# Side-chain replacements in a nanobody designed against Antitoxin

Target, Antitoxin (possibly one domain of it): MNDFRKRITTNPNILTGKPTVAGTRIPVELILKKLAQNTSIDEILSDFPRLTRKDVQAAILYAEKLVEEQVTVH

Starting nanobody: QLQLQESGPGLVKPSETLSLTCTVSGGSVSELLYLWSWIRQPPGKGLEWIGHILVGISVRYNPSLENRVTISVDTSKNQFSLKLSSVTAADTAVYYCARSNLLSLLNGGGGYRGQGTLVTVSS

Modelled complex:
């Protein structure tokens, strides 16, 4: 199972419980906004040297899980 | 502008494999943050999500179908495909391919869906 659980944390004491990359205070939301603005993964890693490519992928997986719960199928 | 076109046989015999291809133009199957999905609508019923691929990241399937379904991507042809094995009459439906932007979906937005193709499973 390709799982983001080890790389994404939700802690009430960190950014009021916003999802962040484990070991950092970098929110998943920030990563996704940069990707939506056509920032490349390599540029994100350059701007945030503590992130790995797998951390960025985990942020995408986290968002996919939220969407999966919202998709309407009959 | 984005266009999605389903193609494949309209008639499939029971126990065989249903195989469809979605050809993408006006966009790339390799773009980040896009879900490339297969959806179907059996006659007289609602839409049923089959599965999706988030290229390079994940493939996910409807649990009711996951033992029989494979979704794959051919980046060289800018296509993604559906294979559904061991079909029965219950798999007769209009099949659609679709693209959704992950962030747009989280904000209540929609996506793009192809015109659909009828696949009939019959002897």
């Amino acid at each position: 199972m390709n799982d983001f659980r080890k790389r994404i944390t939700t802690n009430p004491n960190i950014l009021t419980g916003k999802p962040t990359v484990a070991g950092t205070r970098i929110p998943v939301e920030l990563i996704l906004k940069k990707l939506a603005q056509n920032t490349s993964i390599d540029e994100i890693l350059s701007d945030f040297p503590r992130l790995t490519r797998k951390d960025v992928q985990a942020a995408i997986l986290y968002a996919e899980k939220l969407v999966e719960e919202q998709v309407t199928v009959h | 502008q984005l266009q999605l076109q389903e193609s494949g046989p309209g008639l499939v015999k029971p126990s065989e494999t249903l195989s469809l291809t979605c050809t993408v133009s006006g966009g790339s199957v390799s773009e980040l943050l896009y879900l490339w999905s297969w959806i179907r609508q059996p006659p007289g019923k609602g839409l049923e999500w089959i599965g999706h691929i988030l290229v390079g990241i994940s493939v996910r399937y409807n649990p009711s179908l996951e033992n029989r379904v494979t979704i794959s991507v051919d980046t060289s042809k800018n296509q993604f495909s559906l294979k559904l094995s061991s079909v029965t009459a219950a798999d007769t439906a209009v099949y659609y391919c679709a693209r959704s932007n992950l962030l747009s979906l989280l904000n209540g937005g929609g996506g793009y869906r192809g015109q659909g193709t009828l696949v009939t499973v019959s002897s």

Every structure described here, and every gain, loss or lack of change, was estimated by computation rather than measured.

## 1. Y34I and S100Y

The first candidate combined Y34I in CDR1 with S100Y in CDR3 (numbering is sequential along each chain). Neither original residue had a steady contact with the target.

The pair was predicted to improve binding and became the parent sequence. I34 still made no steady contact, while Y100 grazed target V71. Binder L103 gained packing against target K33, and contacts with target I41, Q57 and E64 were lost elsewhere. Tyrosine's longer reach may have helped, but neither replacement was tested alone.

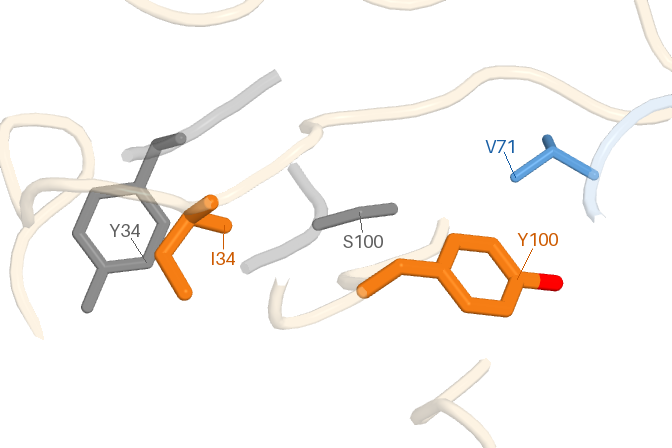
S100Y and Y34I with target V71, showing old side chains in gray, new ones in orange and target residues in blue. Dashes in these pictures mark polar contacts in a single prediction; the discussion ignores those that don't recur across predictions.

## 2. L32M and Y100L

Binder L32, in CDR1, lightly touched target L35, as Y100 did target V71. They became methionine and leucine, respectively.

Predicted affinity was about the same, and the parent sequence was kept. M32 brushed target L35 and I60, L100 brushed target Q70 and T72, and binder L103 gained packing against target L32. The replacements seem to have traded one set of marginal contacts for another.

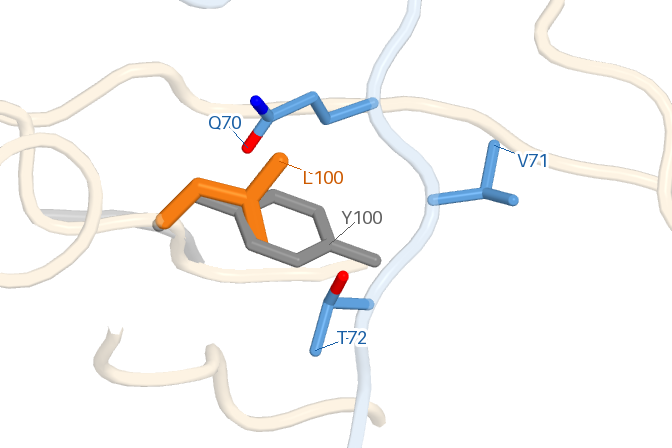
Y100L with target Q70, V71 and T72.

## 3. L33G and Y100R

L33G removed a CDR1 side chain that lay against target L32, L35, A36 and I60. Y100R put a positive charge where tyrosine had grazed target V71.

This candidate was a far poorer predicted binder. It could not be placed on the target with confidence, so its contacts were unknown. Stripping leucine from a hydrophobic patch was a plausible cause, although the arginine may also have contributed.

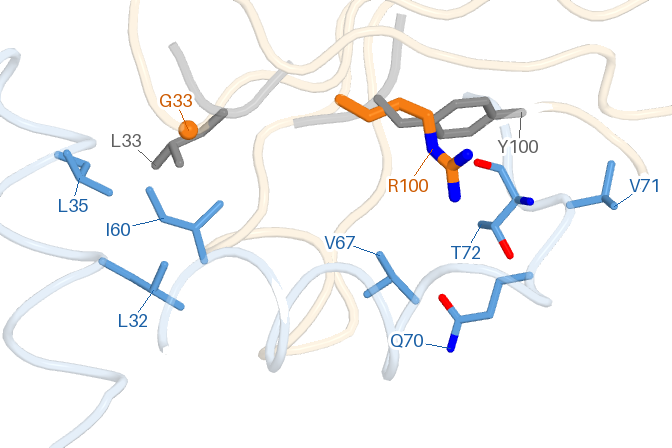
L33G and Y100R with target residues including L32, L35, I60 and V71.

## 4. R60K and N107R

Binder R60, in CDR2, packed against target E64 and formed salt bridges with E64 and E68. N107, in CDR3, only just reached target E29.

Together, R60K and N107R left predicted binding essentially unchanged and were not adopted. K60 kept the packing but lost both salt bridges, and binder L103 gained contact with target L32. R107 formed a salt bridge with target E29 but also sat near the positive target K33, so repulsion may have offset the attraction.

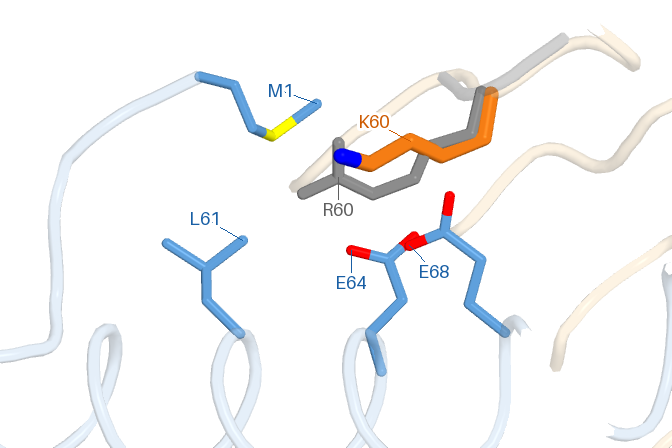
R60K with target M1, L61, E64 and E68.

## 5. R60K

Here R60K came alone, again replacing the arginine that paired with target E64 and E68.

Predicted affinity was higher, and the candidate became the parent sequence. K60 rested against target E64 without either salt bridge, and binder L106 lost its contact with target A63. These contacts did not explain the gain. The comparison with candidate 4 did suggest that N107R had cancelled the benefit of lysine.

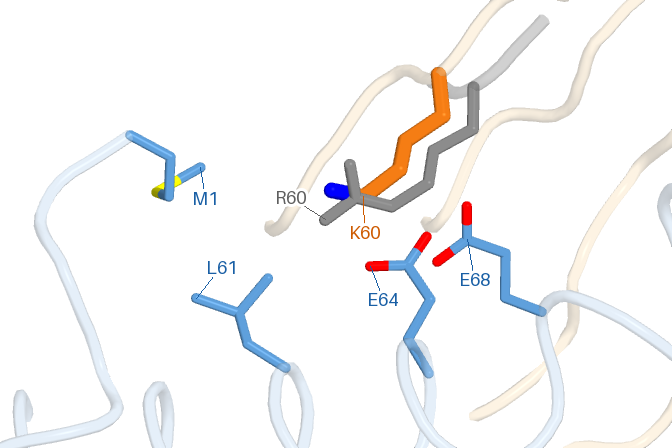
R60K beside target M1, L61, E64 and E68.

## 6. K60D

K60D reversed the charge of the CDR2 residue lying against target E64 and shortened its side chain.

The replacement was expected to hurt greatly. D60 lost the packing and brought its negative charge close to that of E64. Repulsion was the likely reason, consistent with both arginine and lysine being accommodated beside this acidic stretch of helix.

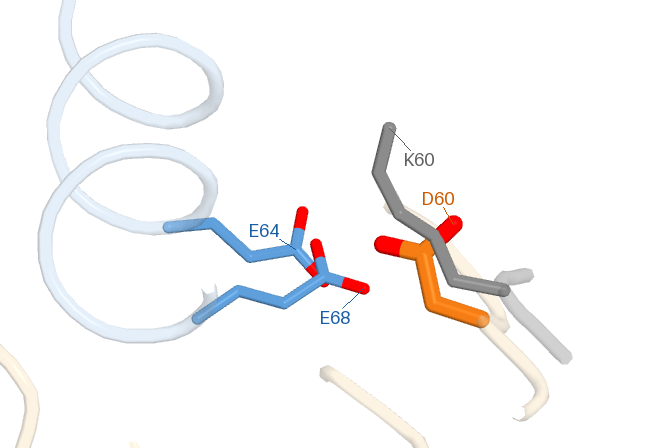
K60D with target E64 and E68.

## 7. L102F

Binder L102, in CDR3, sat against A63 and V67 on a target helix. L102F exchanged it for a larger, aromatic residue.

The candidate was predicted to bind far worse, and no reliable arrangement of the complex emerged. There may have been too little room for a rigid ring against the helix, though no contacts were available to confirm this.

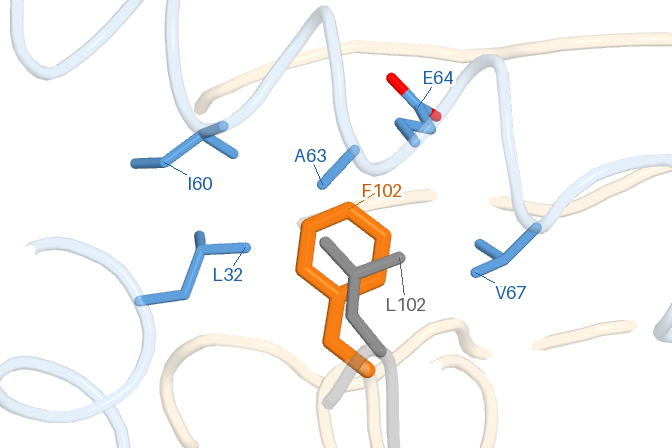
L102F with target L32, I60, A63, E64 and V67.

## 8. L102V

L102V shortened the same leucine, which touched target A63 and V67, by one carbon.

Predicted affinity hardly moved, so the parent sequence retained leucine. V102 still packed against A63 but no longer against V67. Taken with the phenylalanine result, this suggested a site that tolerated a smaller aliphatic residue much more readily than extra bulk.

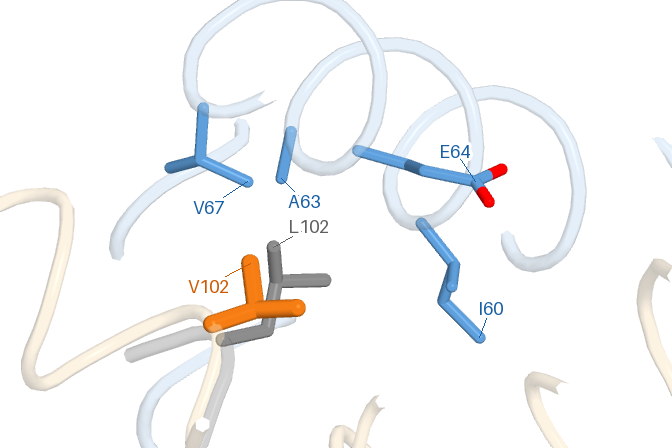
L102V with target I60, A63, E64 and V67.

## 9. Y100L

In the current parent sequence, binder Y100 packed against target V71. Y100L was now made on its own.

It was predicted to impair binding severely. L100 had no steady target contact, and framework W49 lost its contact with target T72, although binder K60 gained a salt bridge with target E68. The same replacement had been tolerated in candidate 2, alongside L32M and before R60K. Tyrosine may have mattered more once it lay firmly against V71, or M32 may have compensated earlier.

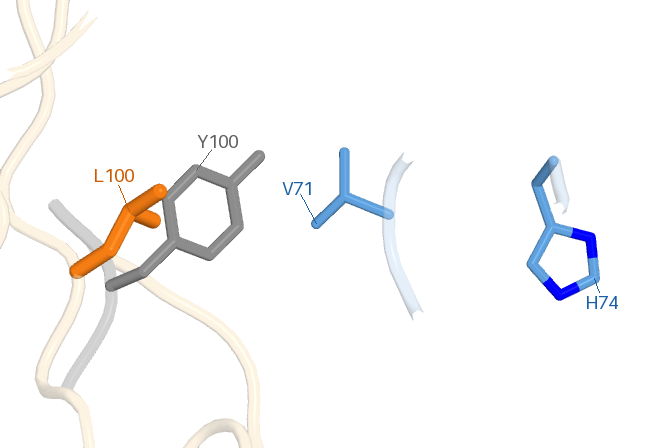
Y100L with target V71 and H74.

## 10. L33W and L105F

Two binder leucines became aromatic through L33W and L105F. L33 had covered target L32, L35, A36 and I60. L105, in CDR3, had packed against target V67 and made a backbone hydrogen bond to target Q70.

The result was a poorer predicted binder. W33 touched only target L35 and I60, while F105 lay against target L66 and V67. The nanobody shifted, bringing its L35 onto target E64 and V67 and its I39 onto target V71, while its W49 and I57 lost contacts. Tryptophan may have fitted the leucine's patch badly, but this pair alone could not assign responsibility.

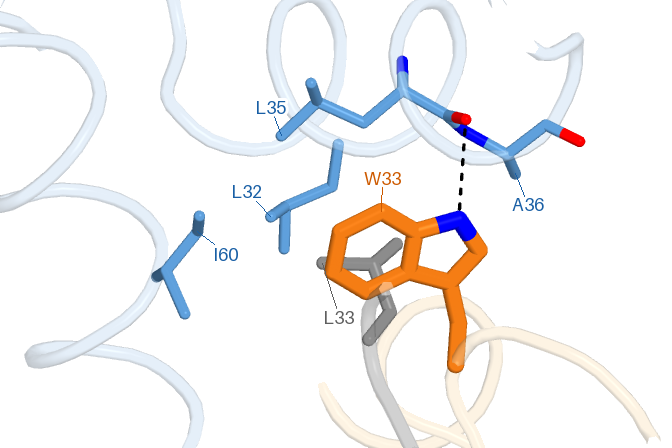
L33W with target L32, L35, A36 and I60.

## 11. L105I

L105I moved a side-chain branch closer to the backbone, at the binder position that touched target V67 and hydrogen-bonded to Q70.

Predicted affinity was much lower. I105 kept the V67 contact but lost the backbone hydrogen bond. Binder W49 also left target T72, while L106 gained packing against target A63. Isoleucine's branching may have constrained the loop so that it lost Q70 without reaching any new surface from this position.

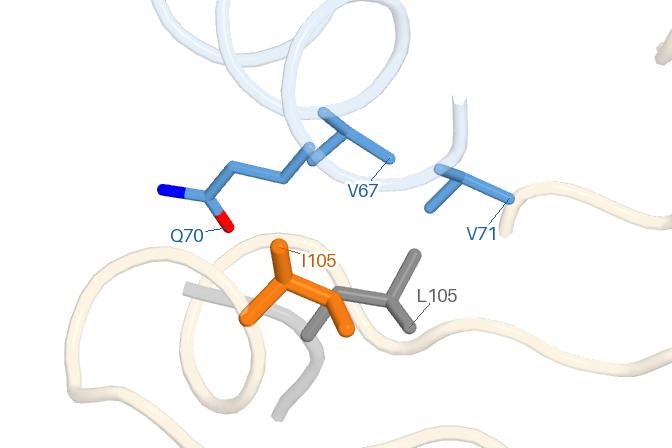
L105I with target V67, Q70 and V71.

## 12. S58P

Binder S58, in CDR2, formed a hydrogen bond with target E64 before being replaced by proline.

S58P was expected to hurt. P58 made no steady target contact, and binder K60 exchanged its packing against E64 for a salt bridge with target E68. Proline has neither a hydroxyl nor a backbone NH to donate, so the lost hydrogen bond was a likely cause, perhaps along with a stiffer loop.

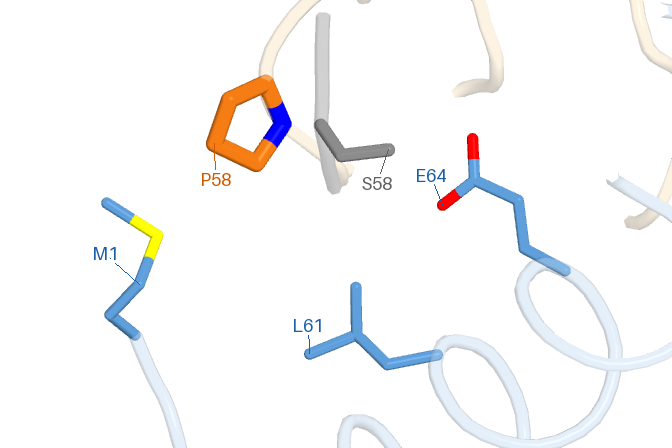
S58P with target M1, L61 and E64.

## 13. L33F

L33F placed a phenyl ring at the CDR1 position that contacted target L32, L35, A36 and I60.

This candidate was predicted to bind much worse. F33 retained only target L35 and A36, and the nanobody shifted. Binder L35 and I39 gained contacts, but W49, L54 and I57 lost theirs with target T72, E64 and L61, respectively. Together with the glycine and tryptophan candidates, this suggested that the patch suited leucine's particular size and shape.

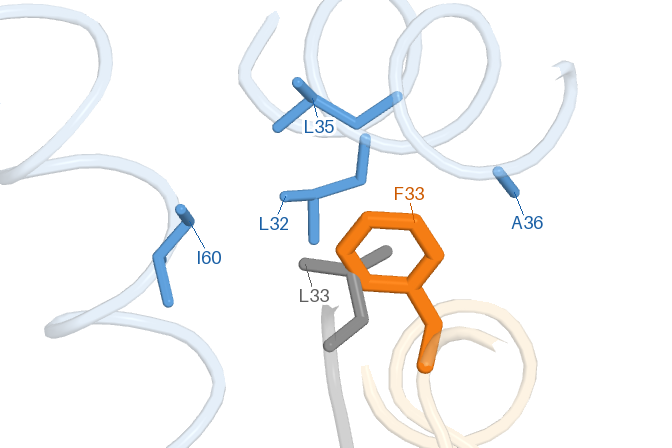
L33F with target L32, L35, A36 and I60.

## 14. L54K and Y100F

L54K introduced a charge in CDR2, where leucine had rested against target I60 and E64. Y100F removed the hydroxyl from the ring touching target V71.

The pair was predicted to impair binding. K54 formed a salt bridge with E64, and F100 packed against target V67. In the shifted complex, binder L32 and L35 gained contacts, but binder L33 and I57 both left target I60, and W49 left target T72. The salt bridge may not have repaid the lost hydrophobic packing around I60, although the two replacements were not separated.

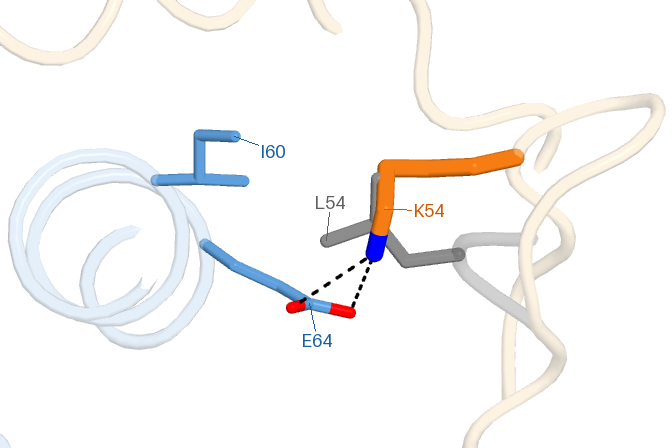
L54K with target I60 and E64.

## 15. L106V

Binder L106, in CDR3, spanned target L66 and V67. L106V shortened it.

Predicted affinity was lower. V106 touched V67 alone, with no contact changes elsewhere. Leucine's extra length was probably needed to reach L66, in contrast to binder position 102, where the same shortening had been tolerated.

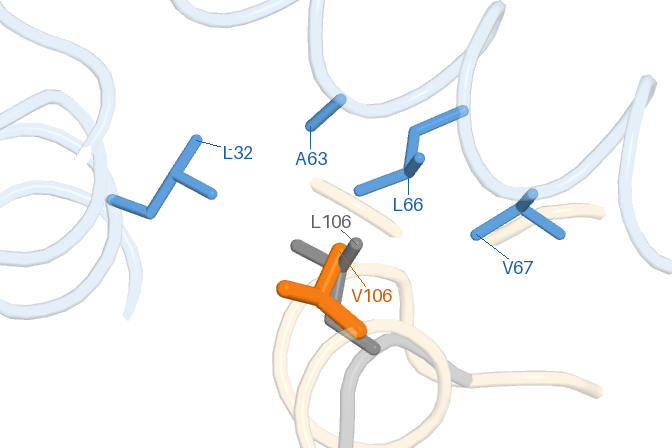
L106V with target L32, A63, L66 and V67.

## 16. L105F

L105F was made with binder L33 left in place. The outgoing leucine had packed against target V67 and formed a backbone hydrogen bond with Q70.

The candidate was a better predicted binder and became the parent sequence. F105 lacked the hydrogen bond but spread across target L66, V67 and Q70. As the nanobody shifted, its L32 met target N38 and its L35 met target E64 and V67, while its L33, W49 and I57 each lost a contact.

The broad ring probably supplied packing that isoleucine could not. This result also pointed to L33W as the liability in candidate 10. Similar shifts had accompanied poorer candidates, so the movement alone did not account for the gain.

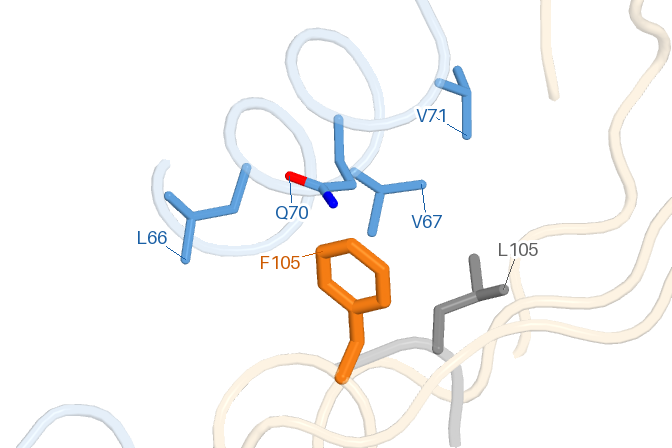
L105F with target L66, V67, Q70 and V71.

## The resulting design and what the predictions favored

Candidate 16 was the best overall, carrying Y34I, R60K, S100Y and L105F. It was predicted to bind far better than the starting nanobody, with moderate confidence in the modelled interface.

Final sequence: QLQLQESGPGLVKPSETLSLTCTVSGGSVSELLILWSWIRQPPGKGLEWIGHILVGISVKYNPSLENRVTISVDTSKNQFSLKLSSVTAADTAVYYCARYNLLSFLNGGGGYRGQGTLVTVSS

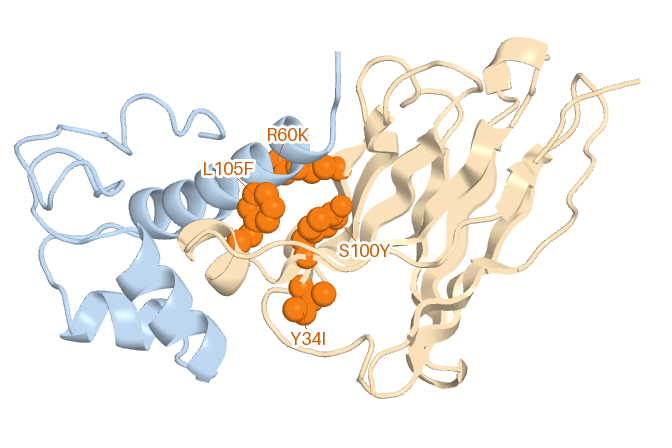
The whole final complex, with the target in pale blue, the binder in pale orange and side chains that differ from the start as orange spheres.

The predictions favored hydrophobic side chains closely fitted to the target's helices. In CDR1, this meant leucine at 33 against target L32, L35 and A36. In CDR3, it meant tyrosine at 100 against target V67 and V71, leucine or valine at 102 beside target A63, and phenylalanine at 105 across target L66, V67 and Q70. Leucine was preferred to valine at 106 and, in the final complex, lay against target V28, E29 and Y62. Framework I39, L47 and W49 also contacted the target, though they were never varied.

Around the target's acidic E64, the favored CDR2 offered hydrogen bonds from H52 and S58, packing from L54, and lysine in preference to arginine at 60. Added salt bridges were no guarantee of higher predicted affinity.

The predictions argued against aromatic bulk at binder positions 33 and 102, a negative charge at 60, proline at 58, isoleucine at 105 and, as a lone replacement, leucine at 100. Glycine at 33, lysine at 54 and arginine or phenylalanine at 100 also appeared in poorer candidates, but only in paired replacements, so the case for avoiding each was less certain.